# Designing an antibody against human RBM12

The target is a segment of human RNA-binding protein 12 (RBM12).

Target sequence: FCVYLKGLPFEAENKHVIDFFKKLDIVEDSIYIAYGPNGKATGEGFVEFRNEADYKAALCRHKQYMGNRFIQVHPITK

The site centers on the strands and loop running from target Lys63 to Gln72, with Lys6, Gly7, Lys22 and Lys23 nearby. It mixes positively charged side chains with two aromatic rings, Tyr65 and Phe70.

The binder is an antibody variable fragment, which starts as: VH: QVQLVQSGAEVKKPGASVKVSCKASGYTFTSYYMHWVRQAPRQGLEWMGWINPSGGYTRLNQKFKDRVTMTRDTSTSTVYMELSSLRSEDTAVYYCARSYWDTGEYYFDYWGQGTLVTVSS VL: DIVMTQTPLSLSVTPGQPASISCRSSESLLYSDGETYFYWYLHKPGQPPQLLIYEVSNRFSGVPDRFSGSGSGTDFTLKISRVEAEDVGVYYCMQSIELPYTFGGGTKVEIK

Predicted complex (target, then binder):
Amino acid sequence: FCVYLKGLPFEAENKHVIDFFKKLDIVEDSIYIAYGPNGKATGEGFVEFRNEADYKAALCRHKQYMGNRFIQVHPITK
Amino acid sequence: QVQLVQSGAEVKKPGASVKVSCKASGYTFTSYYMHWVRQAPRQGLEWMGWINPSGGYTRLNQKFKDRVTMTRDTSTSTVYMELSSLRSEDTAVYYCARSYWDTGEYYFDYWGQGTLVTVSS
Amino acid sequence: DIVMTQTPLSLSVTPGQPASISCRSSESLLYSDGETYFYWYLHKPGQPPQLLIYEVSNRFSGVPDRFSGSGSGTDFTLKISRVEAEDVGVYYCMQSIELPYTFGGGTKVEIK
């Protein structure tokens, strides 16, 4: 049960992702924040949830704020 | 029909606090952020912050973070903005305004009538 | 904070003539979802502010088609094709891509 994150603040860290999904049962070791070949953050990431209910609740946080900007939360399809 | 009705005008001395209310009707109160925006005389609009009525969580403009408290009462569909340590430059009309939160539509479609707060020594 | 710079500060317009108001942001308002978080509001005398245009160019419900918005990135324009007496007031641009939300300084439109 993974979600794809877009629009992350460039200074985003795992702690910000954890706080954004507070009250949901996330797999903390699954948090990934993407960097481009130049070492700069791309604004993308992902995180896994331990159950379907929390995964669906995570999708409802689409366009809610992390820091000063809202972020996108998308389902991952295979 | 959507309605946002604010409390009446206030006159305060410097150093006091003011608490302005905004009562919502005609929509699902917990489905919209409530924002506060003020306008000082001969000046433009200034965003002060928002409250999410569902959980009571707030985001405040850093300019006001130590002086503004926003709360809500879901049983009366009312939000409150309290501004403390008032200064003469806080003289303004204070507006509540809503935005839809669960689809990320961050613009103000309906506004309250405004509450004049006058701070004078 | 994103600075919104409006020009002109005021307009005095003959009824039936066009008006144009510019707004420039200090940063791009285009977000990664492909949308631009830019808006126009009108503050008429004796009334609360009202939404005119959302997301650059979309007229809000009940807004006459003589109002049109355009622009992209950092440069935005509101046009009124034929100014009427009811259009008097102060026009504000706003961004909501980043907290704090910020407004332009306003453009006062008057009938001469």

Residues are numbered sequentially along each chain. All structures and binding changes here are computed predictions, unconfirmed by measurement. Each mutant is built from and compared with the reference, the best design so far.

1. Problem: What happens with asparagine in place of heavy-chain His35 and serine in place of heavy-chain Asp102? Neither original residue touches the target steadily.

Solution: Predicted binding is reduced, and the starting design stays the reference. The mutant cannot be placed reliably on the target, so its contacts offer no explanation.

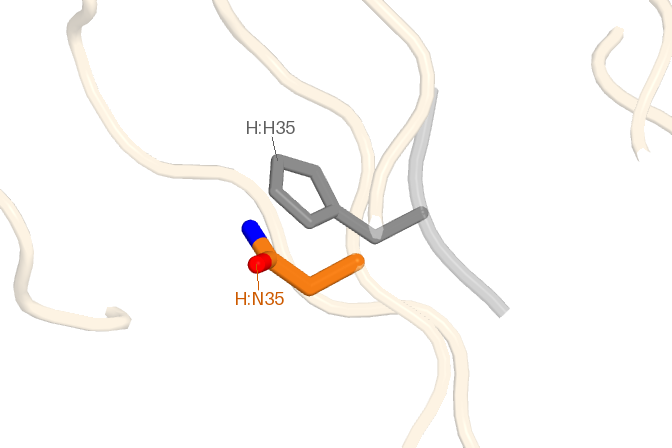
Asparagine (orange) in place of heavy-chain His35 (gray), with no target residue (blue in close-ups) near enough to draw. Throughout, dashed lines are the polar contacts of just the one model drawn; a bond that most other predictions lack is treated as absent in the text.

2. Problem: Heavy-chain Arg59 hydrogen-bonds to the backbone of target Gly67. What does serine in its place do?

Solution: Predicted binding is essentially unchanged, and arginine stays. Its hydrogen bond may be dispensable here, although the modelled complex is too uncertain to confirm that.

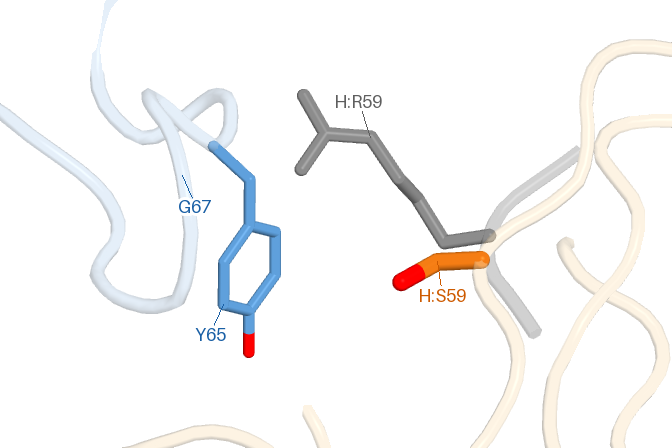
Serine in place of heavy-chain Arg59, with target Tyr65 and Gly67.

3. Problem: Heavy-chain Trp50 rests against target Tyr65, and light-chain Ser32 hydrogen-bonds to target Gln72. How do methionine in place of Trp50 and threonine in place of Ser32 fare?

Solution: The pair is predicted to boost binding and enters the reference. Methionine keeps the Tyr65 contact, while threonine keeps the Gln72 bond and adds a backbone hydrogen bond with target Lys6. That bond may help, as may flexible methionine's fit against the ring, but neither replacement is tested alone.

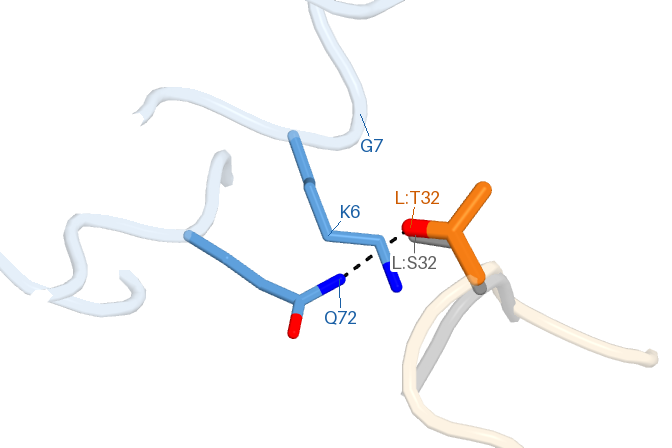
Threonine in place of light-chain Ser32, with target Lys6, Gly7 and Gln72.

4. Problem: Heavy-chain His35 still has no stable target contact. What does asparagine in its place do alone?

Solution: It is predicted to impair binding and is dropped. Asparagine makes no stable contact either, though heavy-chain Tyr106 gains packing against target Lys63, and light-chain Glu98 against target Asn68. Those gains do not explain the loss; histidine may support the surrounding loops in this reference.

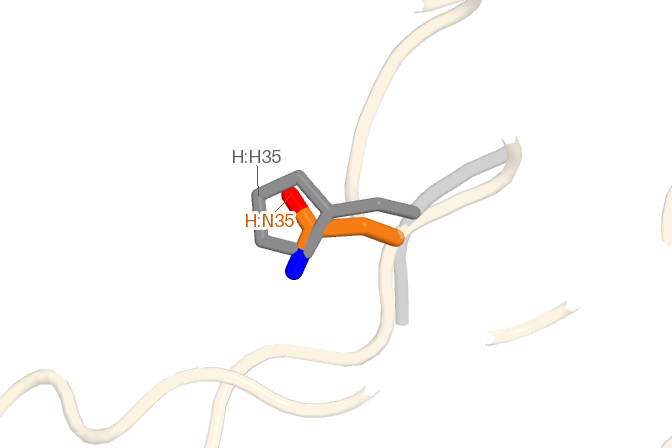
Asparagine in place of heavy-chain His35, with no target residue in range.

5. Problem: What follows from glutamine in place of heavy-chain Asn52 and glutamate in place of heavy-chain Gly55? Neither position has a lasting target contact.

Solution: Predicted binding is stronger, and both replacements carry forward. Neither new residue engages the target steadily, but heavy-chain Arg59 gains a hydrogen bond to the backbone of target Tyr65. The benefit may be indirect, through loop shape or added negative charge near a positive surface.

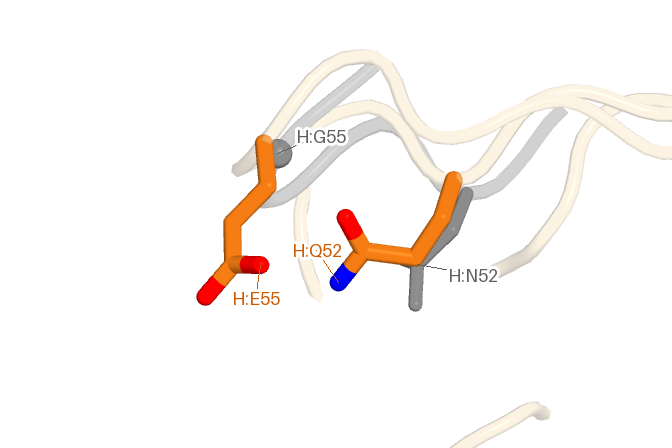
Glutamine and glutamate in place of heavy-chain Asn52 and Gly55, with no target residue near enough to show.

6. Problem: Heavy-chain Tyr33 hydrogen-bonds to target Gln64, while heavy-chain Tyr57 no longer holds its initial bond to target Lys23. Light-chain Tyr31 bonds to the backbone of target Phe70 and lies against Phe70 and Gln72; light-chain Ile97 touches target Arg69. What about histidine in place of Tyr33, phenylalanine in place of Tyr57, tryptophan in place of Tyr31 and leucine in place of Ile97?

Solution: Predicted binding is much weaker, and the reference stands. Histidine only grazes Gln64, phenylalanine meets target Lys22, and leucine retains Arg69. Tryptophan covers target Gly7, Arg69 and Phe70 without the backbone bond, and heavy-chain Arg59 loses its bond to target Tyr65. The new packing probably fails to repay the lost hydrogen bonds.

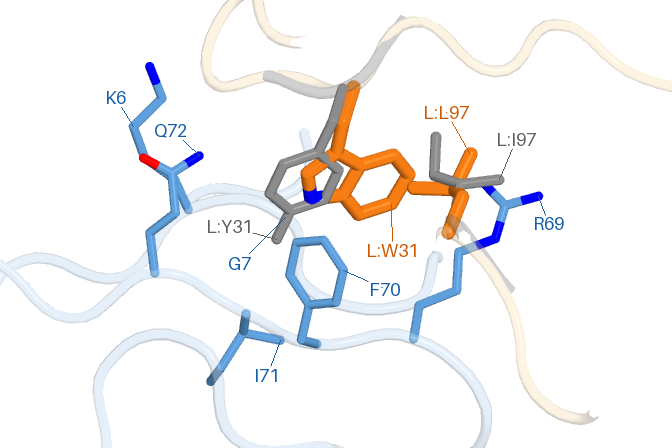
Tryptophan and leucine in place of light-chain Tyr31 and Ile97, with target residues including Gly7, Arg69, Phe70 and Gln72.

7. Problem: In the heavy chain, what comes of asparagine in place of Gln52, glutamate in place of Tyr57 and serine in place of Glu105? None of the outgoing residues contacts the target consistently.

Solution: The set is computed to be strongly unfavorable and is discarded. Only serine reaches the target, brushing Lys63, and heavy-chain Tyr33 loses its bond to target Gln64. These small differences hardly explain so large a drop.

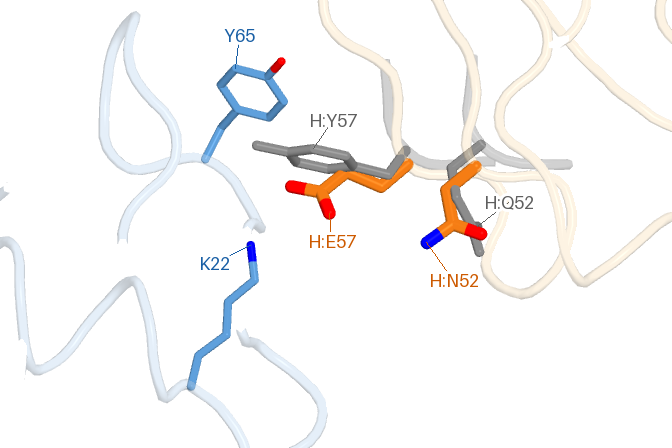
Asparagine and glutamate in place of heavy-chain Gln52 and Tyr57, with target Lys22 and Tyr65.

8. Problem: How does asparagine in place of heavy-chain His35 combine with serine in place of heavy-chain Glu105? Both originals lack a regular target partner.

Solution: The combination is predicted to diminish binding sharply and is not kept. Neither new residue finds a partner, and the antibody shifts on the target. Heavy-chain Tyr33 switches from target Gln64 to the Lys63 backbone, while heavy-chain Gln52 and Glu55 bond to Gln64. Heavy-chain Arg59 loses its bond to target Tyr65, and light-chain Glu27 its salt bridge to target Arg69. The rearrangement seems to cost more than it gains.

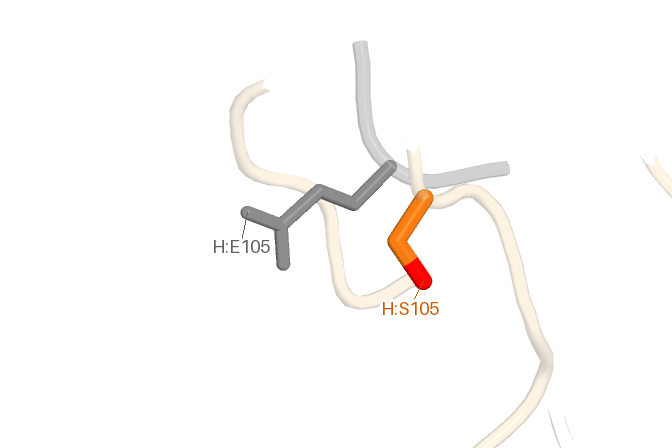
Serine in place of heavy-chain Glu105, with the old binder overlaid on the new pose and no target residue in range.

9. Problem: Heavy-chain Tyr106 bonds to the backbone of target Lys63 and sits against Tyr65 and Phe70; light-chain Thr32 bonds to target Lys6 and Gln72. What do phenylalanine in place of Tyr106 and tryptophan in place of Thr32 do?

Solution: Predicted binding is greatly reduced, so neither stays. Phenylalanine touches target Lys63 and Phe70, and tryptophan target Lys6, Gly7 and Gln72, but both positions lose their hydrogen bonds. Contacts elsewhere rearrange as in mutant 8. Greasy bulk appears a poor substitute for these polar links, though the blame cannot be divided.

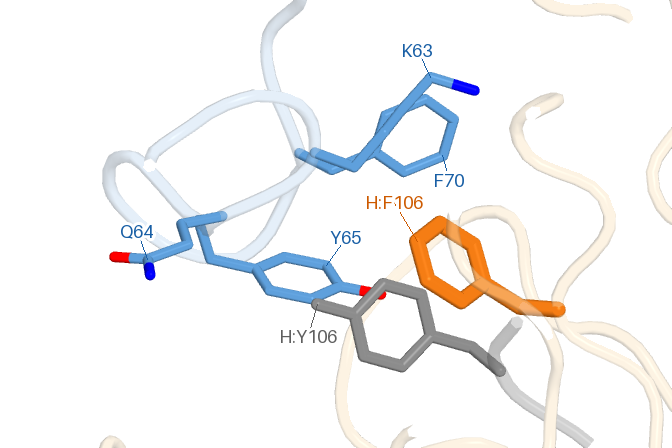
Phenylalanine in place of heavy-chain Tyr106, with target Lys63, Gln64, Tyr65 and Phe70.

10. Problem: What if the heavy chain takes asparagine in place of His35, glutamate in place of Tyr57, glycine in place of Tyr100 and serine in place of Glu105? None of these positions currently holds a target contact.

Solution: The set is predicted to improve binding, making this mutant the reference. Only Glu57 engages the target, forming a salt bridge with Lys22. That charge pairing plausibly helps, yet the same glutamate makes no bridge in mutant 7. Three of these replacements appear in earlier unfavorable mutants, so context seems decisive. Glycine may let the loops settle differently, but its effect is not isolated.

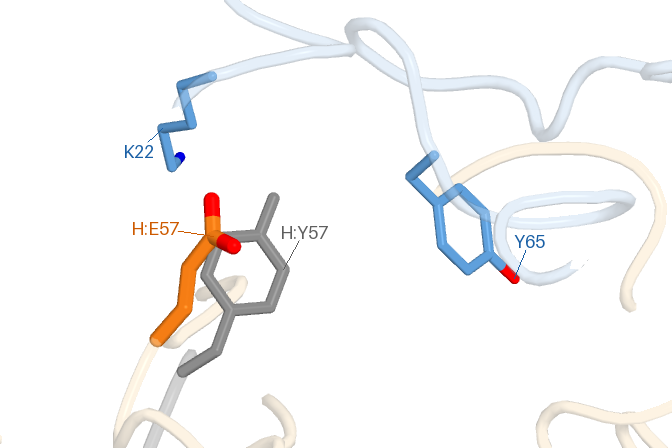
Glutamate in place of heavy-chain Tyr57, with target Lys22 and Tyr65.

11. Problem: Heavy-chain Ser54 and Ser105 make no persistent target contacts. What about aspartate in place of Ser54 and tyrosine in place of Ser105?

Solution: Predicted binding is weaker, and both serines remain. The new side chains gain no steady contact, while heavy-chain Trp101 stops packing against target Gln64, which may reflect a disturbed loop.

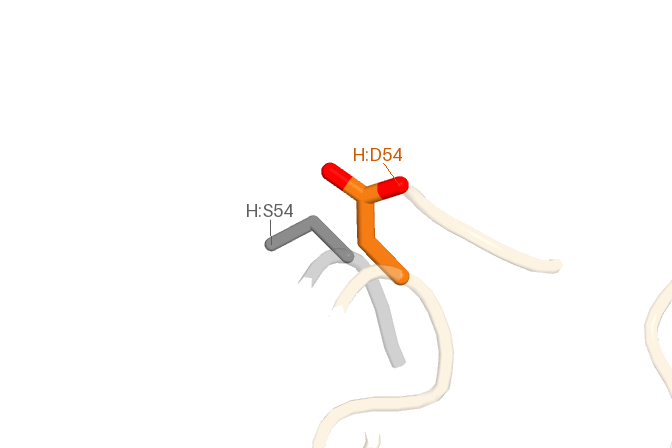
Aspartate in place of heavy-chain Ser54, with no target residue close enough to draw.

12. Problem: In the light chain, how do leucine in place of Glu55, glycine in place of Val56 and alanine in place of Phe60 fare? All three originals lack stable target contacts.

Solution: Predicted binding is about the same, and the reference holds. The new residues also stay off the target. Light-chain packing on target Lys63 and Asn68 grows while heavy-chain contacts with target Gly67 and Gln64 disappear, perhaps cancelling out.

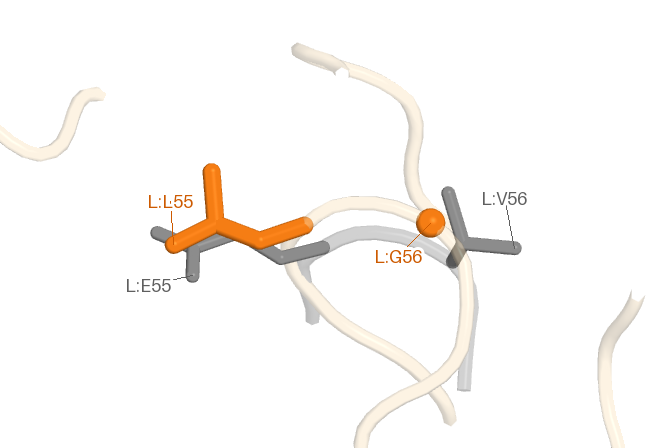
Leucine and glycine in place of light-chain Glu55 and Val56, with no target residue in range.

13. Problem: What happens with just glycine in place of light-chain Val56 and alanine in place of light-chain Phe60, both outside the contact surface?

Solution: The pair is computed to be roughly neutral and is not adopted. Neither gains a target contact, and although some packing changes around target Tyr65 and Lys63, these positions seem to matter little.

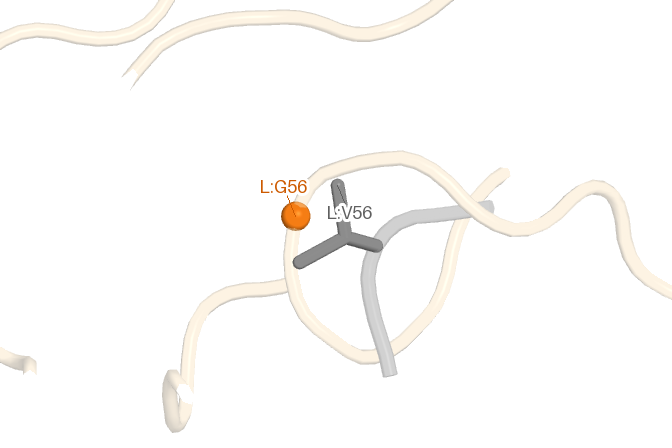
Glycine in place of light-chain Val56, with no target residue near enough to show.

14. Problem: Heavy-chain Gly104 skims target Lys63, while light-chain Glu98 lies along target Arg69 and forms a salt bridge with it. What do tryptophan in place of Gly104 and aspartate in place of Glu98 do?

Solution: They are predicted to impair binding severely and are dropped. Tryptophan meets target His62 and Lys63, while aspartate touches target Asn68 instead of Arg69. Light-chain Glu27 also loses its Arg69 bridge, and light-chain Thr32 its bond to target Lys6, though heavy-chain Glu55 gains a bridge to target Lys23. Aspartate may be too short, or tryptophan's bulk may displace the interface.

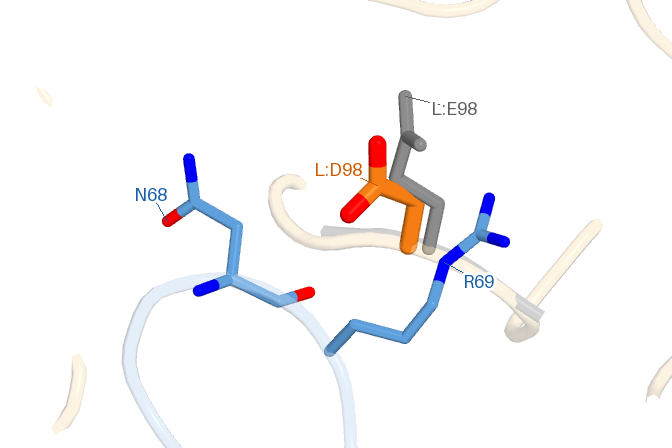
Aspartate in place of light-chain Glu98, with target Asn68 and Arg69.

The best design overall is mutant 10, which also carries the replacements from mutants 3 and 5. Its predicted binding is far stronger than the starting design's, and its interface is modelled with moderate confidence.

Final sequence: VH: QVQLVQSGAEVKKPGASVKVSCKASGYTFTSYYMNWVRQAPRQGLEWMGMIQPSEGETRLNQKFKDRVTMTRDTSTSTVYMELSSLRSEDTAVYYCARSGWDTGSYYFDYWGQGTLVTVSS VL: DIVMTQTPLSLSVTPGQPASISCRSSESLLYTDGETYFYWYLHKPGQPPQLLIYEVSNRFSGVPDRFSGSGSGTDFTLKISRVEAEDVGVYYCMQSIELPYTFGGGTKVEIK

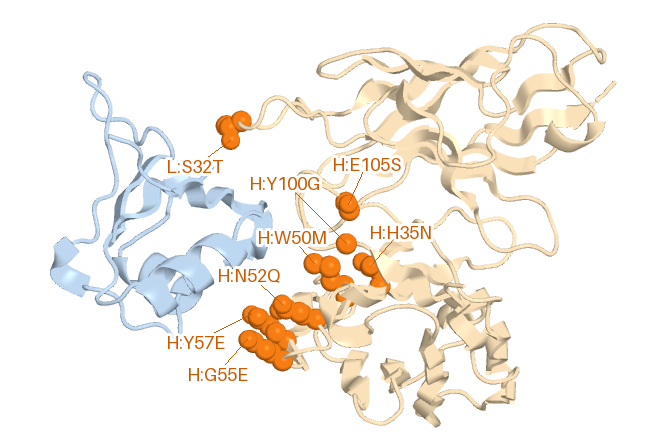
The final complex, with the target pale blue, the binder pale orange and side chains that differ from the start as orange spheres.

The predictions favor acidic side chains that reach the target's positive charges: heavy-chain Glu57 for Lys22, light-chain Asp33 for Lys63, and light-chain Glu27 and Glu98 for Arg69. Target Tyr65 and Phe70 suit hydrophobic or aromatic partners, supplied by heavy-chain Met50 and Tyr106 and light-chain Tyr31, Tyr37 and Leu99. Those tyrosines also make hydrogen bonds, as do heavy-chain Arg59 and light-chain Thr32 and Tyr101.

The predictions disfavor combinations that trade these polar links for packing, including those with tryptophan at light-chain 31 or 32, or that pull the glutamates off target Arg69. Heavy-chain positions without direct contacts, such as 35 and 105, are best judged together with their neighbors, because the same replacement can belong to a favorable set or an unfavorable one.